A glycine, sitting in a short loop between two helices, left a bare stretch of backbone among the leucines and arginines of this site. The target was an XRE family transcriptional regulator from Ammonifex degensii, and the binder was a nanobody (VHH). Every structure and outcome here is a computational prediction, and none came from an assay.

Target sequence: MKLTRLKLLRLRRGLTCAEVARKLGYQRTYLSAIENGSVRAGEALRKTLAHFFACGEHELFDESGYARPE

Starting nanobody: QVQLVESGGGPVEAGGSLRLSCAASGRFFRNFPMAWFRQAPGKEREFLSVLVWSTGRTSIADSVKGRFTMSRDPAKITVYLQMNGLKPEDTAVYYCAAFNDDDGDDDDGGGDSRDWGQGTQVTVSS

A model of the two together, with the target as the first chain:
């Protein structure tokens, strides 16, 4: 299991992946794959997650759209 | 689902140390994140630390970095929070949490839970 900056932010808030997915209107499995760094996040999702966690996109995602390791 | 039992809390003098334990049992596998939080009366729950079981990697909240450390005993399926240099503002109920963060399939509920222990009281006197 890979700990990404995105996953850490979710865990710090005490939220499950399903809770975040439901709030943002995405499938849980997709969000899980994004936060583990297995799947590239599209531009819309990257902006949505950055706003949700109140941080910059580049703090969460690399130039290719993959979640950055912690 | 996982059952979590915290222990090791109690009264302690300022400057003292405590080691909290959280024993996990049930269907929980060792590859799920486990975390410590605390909650003082009238305040929101505060994140303290998280441990990735499979690697033993930890992340500690800045507010307690340098004083608190998190560790594990793989043989006992137990995580620990070592608290040093305790201050009156550390007085709180301390909770262990386990996150069911499966990375796969459509879950039918069991893989989408967050389990909490009952909490253990830490009271730091000046």
């Amino acid at each position: 299991m890979k700990l990404t900056r995105l996953k850490l932010l979710r865990l710090r808030r005490g939220l499950t992946c399903a809770e975040v997915a439901r709030k943002l209107g995405y499938q849980r499995t997709y969000l899980s794959a994004i936060e583990n760094g297995s799947v590239r996040a599209g531009e819309a999702l990257r902006k949505t997650l950055a706003h949700f966690f109140a941080c910059g996109e580049h703090e969460l995602f690399d130039e290719s759209g993959y979640a950055r390791p912690e | 689902q996982v059952q979590l039992v915290e222990s090791g809390g109690g009264p302690v003098e300022a400057g003292g140390s405590l080691r909290l334990s959280c024993a996990a049992s049930g269907r929980f596998f060792r590859n799920f994140p486990m975390a410590w939080f605390r909650q003082a009366p009238g305040k929101e729950r505060e994140f303290l630390s998280v441990l990735v079981w499979s690697t033993g990697r930890t992340s500690i909240a800045d507010s307690v970095k340098g004083r608190f450390t998190m560790s594990r005993d793989p043989a006992k399926i137990t995580v620990y929070l070592q608290m040093n240099g305790l201050k009156p503002e550390d007085t709180a109920v301390y909770y262990c949490a386990a996150f069911n963060d499966d990375d796969g399939d459509d879950d039918d509920g069991g893989g989408d839970s967050r389990d909490w222990g009952q909490g253990t009281q830490v009271t730091v006197s000046s």

Numbering is sequential along each chain, with no antibody scheme. That glycine was the target's G14. In the starting model, the nanobody's F37, F99 and R114 lay against it, while P33 and F99 met the target's L11. All swaps were in the nanobody, each candidate being built on the current lead and compared with it.

## Candidate 1: D112S

D112S, in CDR3, performed on a par with the starting design in silico. Serine, like aspartate, rested on the target's A18 and hydrogen-bonded to its backbone, so that bond apparently needed no charge. The swap was not kept.

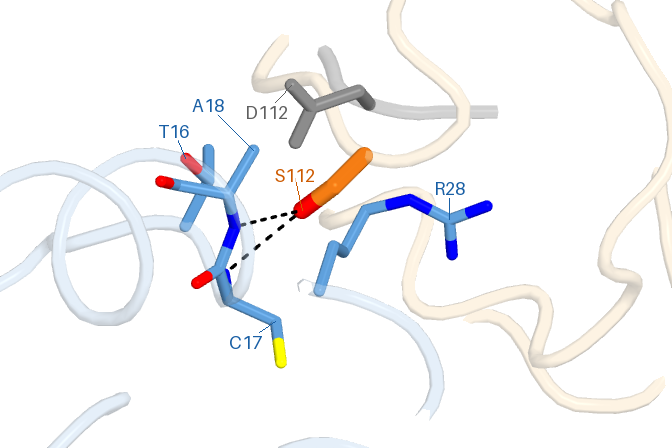
D112S near target T16, C17, A18 and R28, with the old side chain gray, the new one orange and target residues blue. Throughout, dashed lines are the polar contacts of just the one model drawn; the text goes by what most predictions agree on, which may be fewer bonds.

## Candidate 2: P33V

P33V, in CDR1, outperformed the starting design in silico and became the current lead. Both side chains lay against the target's L11. The nanobody's N31, F47 and F99 gained contacts with target M1, L8 and L15 respectively, while F37 left G14. Valine may have seated the hydrophobic face better than the rigid proline ring.

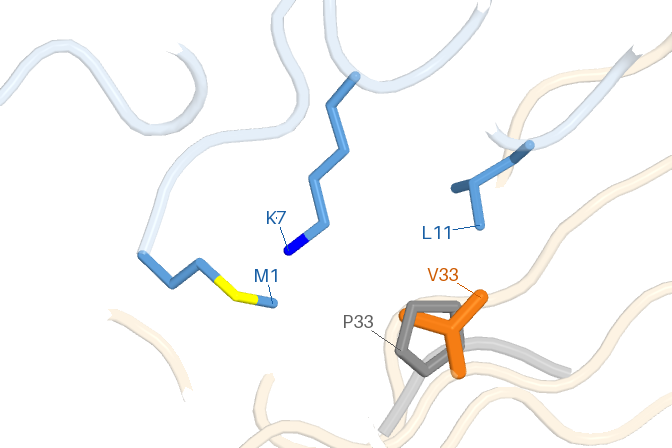
P33V with target M1, K7 and L11.

## Candidate 3: R57Y, D102M, R114N

Combining R57Y in CDR2 with D102M and R114N in CDR3 made no clear difference in silico, and none was kept. Tyrosine reached the target's K2, L3 and E70, where R57 had no stable contact in the current lead. Methionine preserved the backbone hydrogen bond to target R28. Asparagine still bonded to the target's G14 backbone but gave up the salt bridge to E19. Gains and losses may have cancelled.

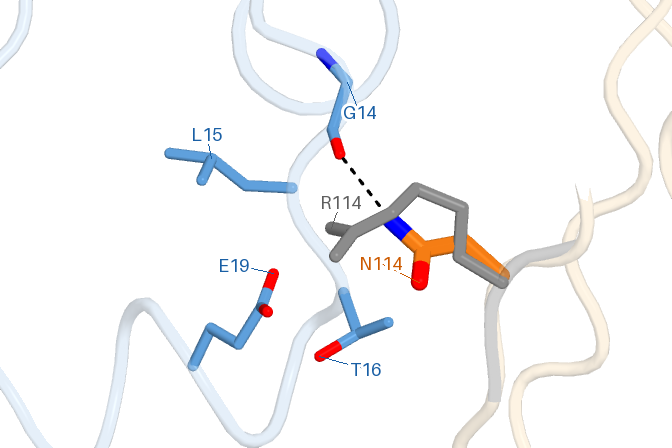
R114N with target G14, L15, T16 and E19.

## Candidate 4: T55S

With T55S in CDR2, the design stayed level in silico, and the current lead stood. Threonine had only grazed the target's M1, so serine had little to lose by making no lasting contact.

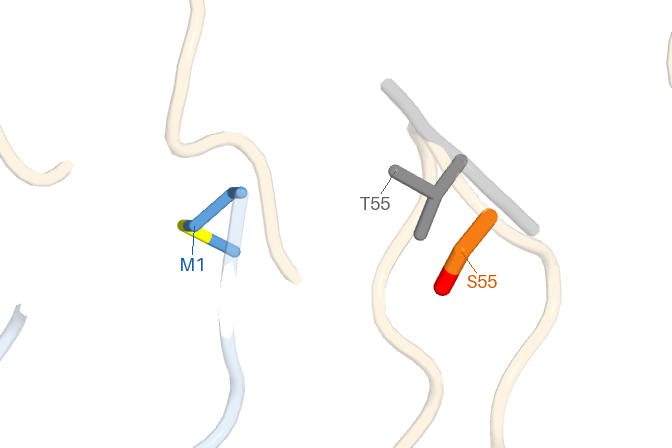
T55S beside target M1.

## Candidate 5: S113Q

The CDR3 swap S113Q matched the current lead in silico and was set aside. Glutamine, though longer, merely brushed the target's T16, as serine had.

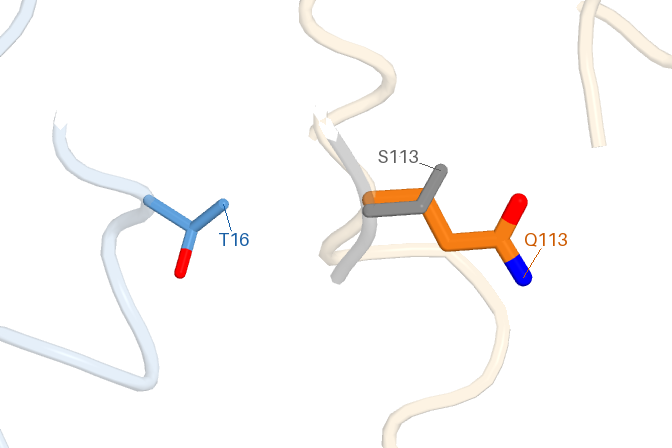
S113Q beside target T16.

## Candidate 6: V33Y, F99L, D112S

V33Y in CDR1, with F99L and D112S in CDR3, underperformed in silico and was dropped. Tyrosine stayed on the target's L11 and added a hydrogen bond to K7. Leucine hardly reached target L11 and G14 and lost L15, all of which phenylalanine had covered. Serine kept only target T16, giving up the aspartate's backbone bonds to C17 and A18 and its salt bridge to R28. Looser packing was a plausible cause, but no single swap could be blamed.

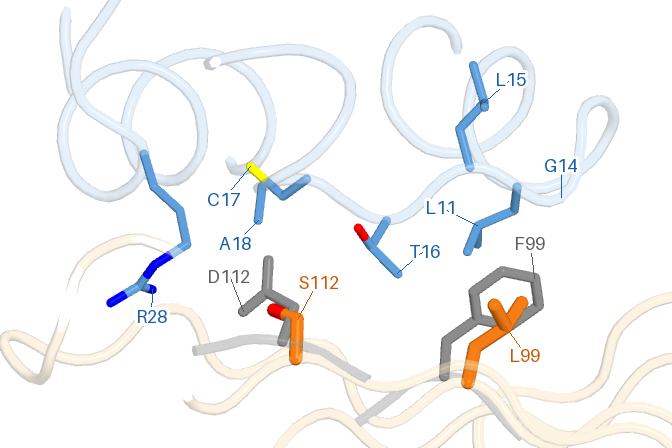
D112S and F99L with target L11, G14, L15, T16, C17, A18 and R28.

## Candidate 7: F99V, D106E, D112F

The CDR3 set F99V, D106E and D112F underperformed badly in silico and was discarded. No reliable binding position emerged. Valine offered less surface for the target's L11 and L15, phenylalanine could not form D112's side-chain hydrogen bonds, and glutamate lengthened a residue that had lain against target T29. Any of these might have contributed.

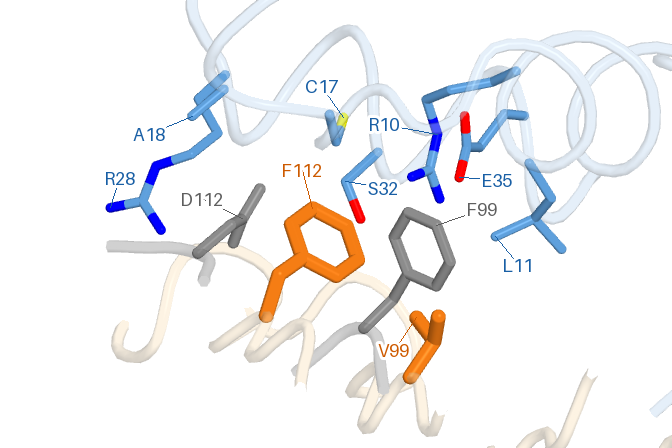
D112F and F99V with target R10, L11, C17, A18, R28, S32 and E35.

## Candidate 8: R114E

On its own, R114E in CDR3 underperformed by a wide margin in silico and was rejected. The model could not place this nanobody with confidence. Arginine had hydrogen-bonded to the target's G14 backbone and paired with E19. Glutamate cannot donate that bond and would probably repel E19, whereas the neutral asparagine of candidate 3 had kept the bond without a clash of charges.

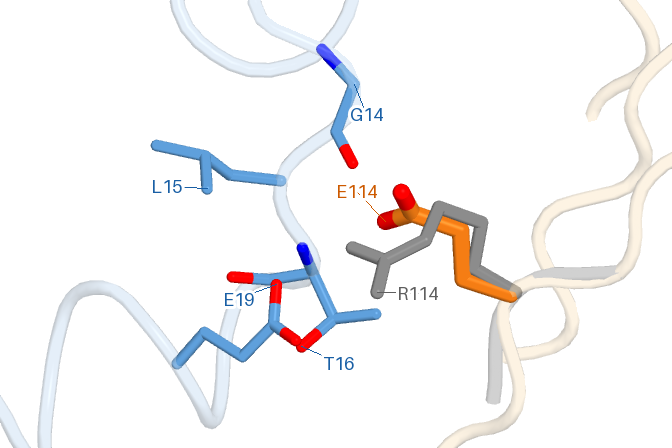
R114E, with the variant laid onto the earlier design's pose, near target G14, L15, T16 and E19.

## Candidate 9: F99L, D108S, D112S

Together, F99L, D108S and D112S in CDR3 came out even in silico, leaving the current lead unchanged. This time leucine held the target's L11, G14 and L15, and the nanobody's V50 and F37 joined it on L11 and G14 respectively, perhaps making up for its smaller size. S112 only skimmed target A18 and R28, and position 108 had no stable contact either way.

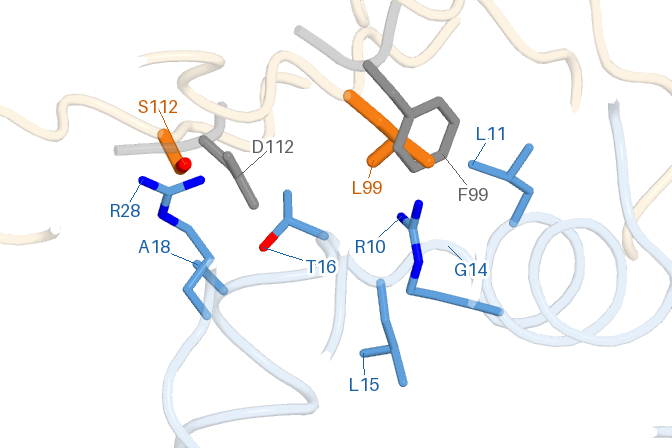
F99L and D112S with target R10, L11, G14, L15, T16, A18 and R28.

## Candidate 10: D112S

Made alone on the V33 design, D112S outperformed the current lead in silico and replaced it. Serine stayed against the target's T16 and A18 and kept the bond to the A18 backbone, but lost the C17 bond and the R28 salt bridge. Those changes did not explain the gain. Since the same swap was neutral in candidate 1, its value seemed to depend on the surrounding sequence.

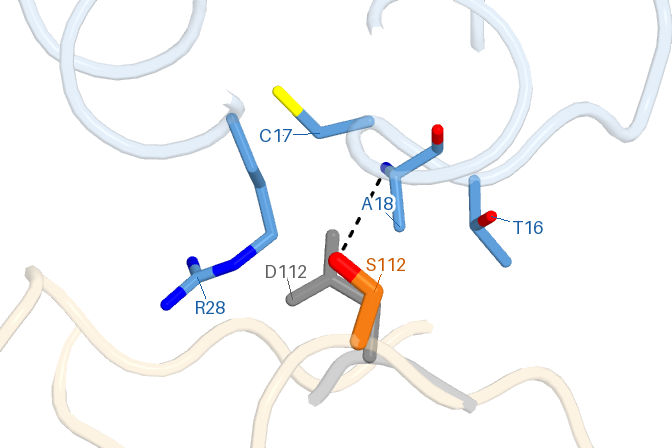
D112S with target T16, C17, A18 and R28.

## Candidate 11: G109D

Adding a charge to CDR3 through G109D left performance much the same in silico, and the swap was not adopted. Neither residue engaged the target consistently.

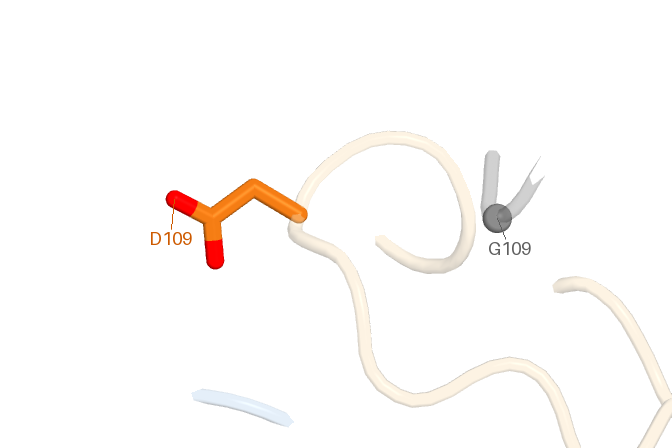
G109D, with the old binder laid onto the new pose and no target residue close enough to draw.

## Candidate 12: T55S

Repeated on the S112 design, T55S tied with the current lead in silico and was passed over. The faint CDR2 contact with the target's M1 again disappeared at no evident cost.

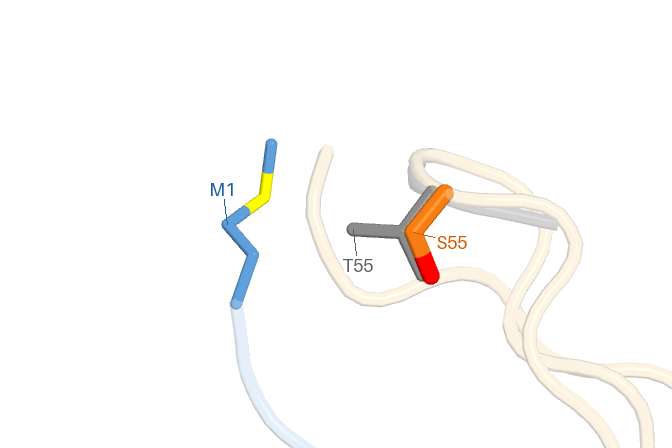
T55S near target M1.

## Candidate 13: G104Y

G104Y, in CDR3, neither outperformed nor underperformed in silico, so glycine stayed. The large ring came no closer than a glancing contact with the target's R28 and T29, much like glycine.

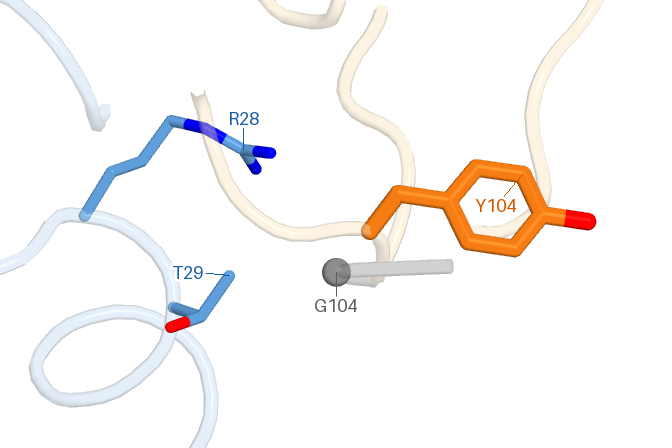
G104Y with target R28 and T29.

## Candidate 14: S59A

The current lead and its CDR2 variant S59A were about equal in silico, and serine was retained. Alanine still lay on the target's L8 but had no hydroxyl for E70, suggesting that this hydrogen bond added little.

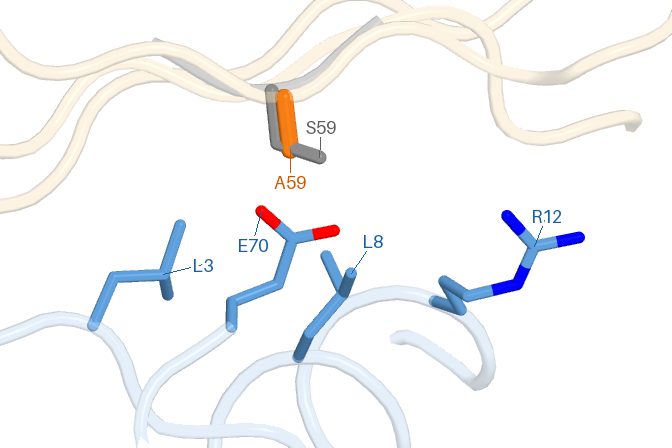
S59A with target L3, L8, R12 and E70.

## Candidate 15: T55A, F99L, D101V

T55A in CDR2, joined by F99L and D101V in CDR3, underperformed severely in silico and went no further. No dependable complex was predicted. The swaps shrank the side chain covering the target's L11 and L15, removed the charge paired with R10, and trimmed a residue near M1. Their effects could not be separated.

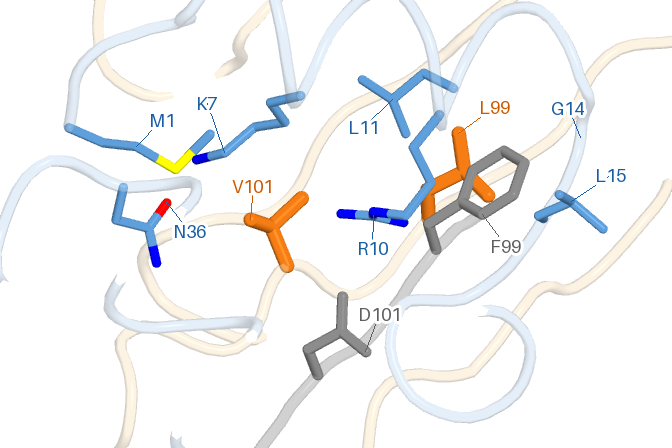
F99L and D101V with target M1, K7, R10, L11, G14, L15 and N36.

## Candidate 16: D101S

In silico, D101S in CDR3 kept pace with the current lead without displacing it. Aspartate had formed a salt bridge with the target's R10 while sitting near the like-charged E35. Serine made no stable contact, and losing the attraction and repulsion together may have evened out.

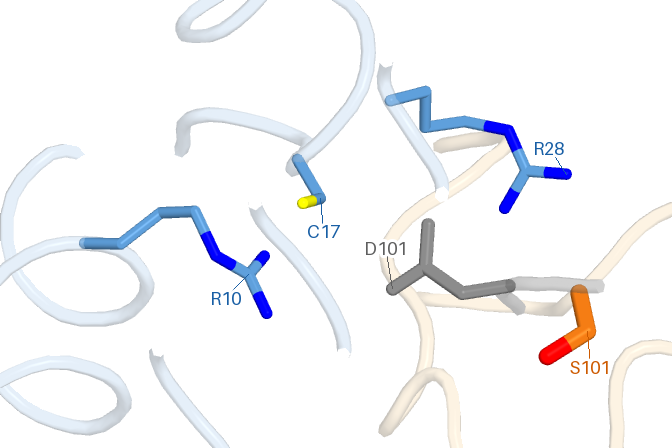
D101S with target R10, C17 and R28.

## Candidate 17: N100Q, G109D, S113T

N100Q, G109D and S113T, all in CDR3, outperformed the current lead in silico and were carried forward together. The contacts offered no explanation: positions 100 and 109 had no lasting partner before or after, and threonine grazed the target's T16 as serine had. An effect on loop shape was possible. G109D alone had been neutral, and no individual swap could take the credit.

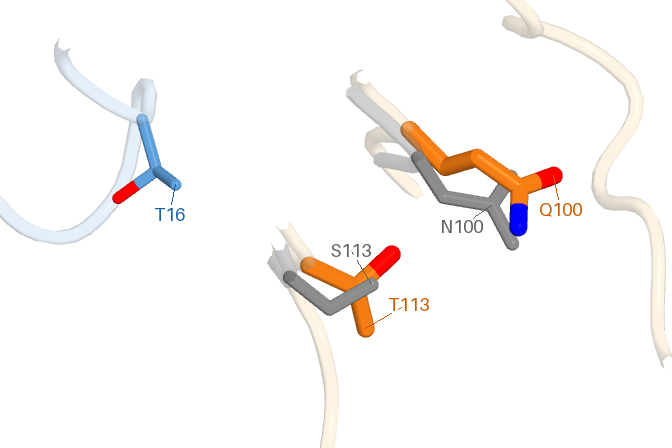
S113T and N100Q with target T16.

## Candidate 18: D102H, D103N, R114E

A candidate carrying D102H, D103N and R114E in CDR3 underperformed heavily in silico and was not kept. Its position on the target was uncertain. Previously, D102 had made a backbone hydrogen bond to target R28, and D103 had brushed M1 and S32. Glutamate facing the target's E19 was the likeliest cause, given candidate 8.

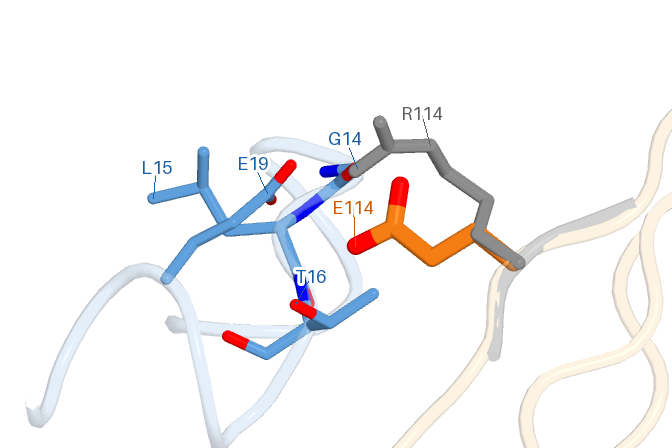
R114E, with the variant laid onto the earlier design's pose, beside target G14, L15, T16 and E19.

## Candidate 19: F99L

F99L alone, in CDR3, underperformed sharply in silico, and phenylalanine stayed. Leucine kept the target's L11 but lost G14 and L15. The broad ring apparently spanned a patch that leucine could cover only in some settings, as in candidate 9.

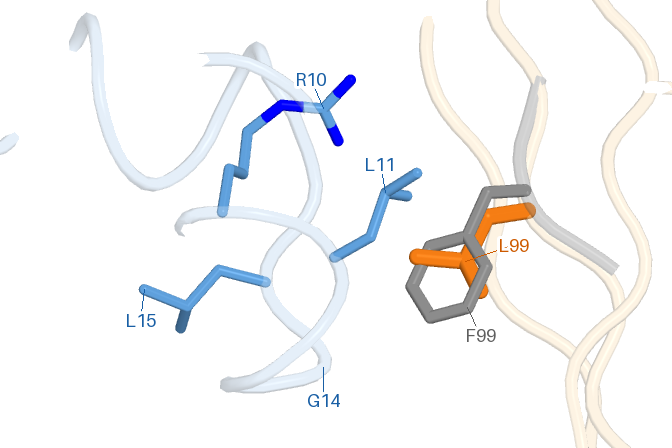
F99L with target R10, L11, G14 and L15.

## What the target wanted

The best design came from candidate 17 and carried P33V, N100Q, G109D, D112S and S113T. It far outperformed the starting nanobody in silico, with a moderately confident predicted interface.

Final nanobody: QVQLVESGGGPVEAGGSLRLSCAASGRFFRNFVMAWFRQAPGKEREFLSVLVWSTGRTSIADSVKGRFTMSRDPAKITVYLQMNGLKPEDTAVYYCAAFQDDDGDDDDDGGSTRDWGQGTQVTVSS

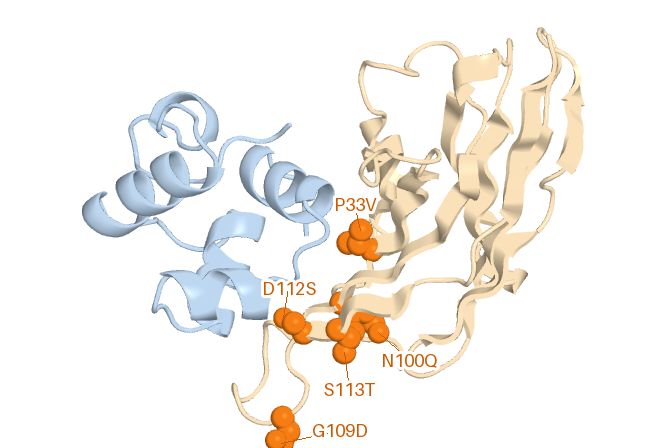
The final complex, with the target pale blue, the binder pale orange and side chains that differ from the start as orange spheres.

The predictions favored a hydrophobic center, with the nanobody's F99 across target L11, G14 and L15, and a compact V33 on L11. The nanobody's F47 on target L8 and R12, and V52 on L3, extended that surface, though neither was varied.

Around this center, the predictions favored hydrogen bonds to the target's backbone: a donor such as R114 for G14, with the target's E19 as its charge partner, and a small polar S112 for A18. Nanobody positions 55, 59, 101, 104, 109 and 113 tolerated the single swaps tried. The changes to avoid, by these predictions, were an acidic side chain at 114 and a smaller one in place of the ring at 99.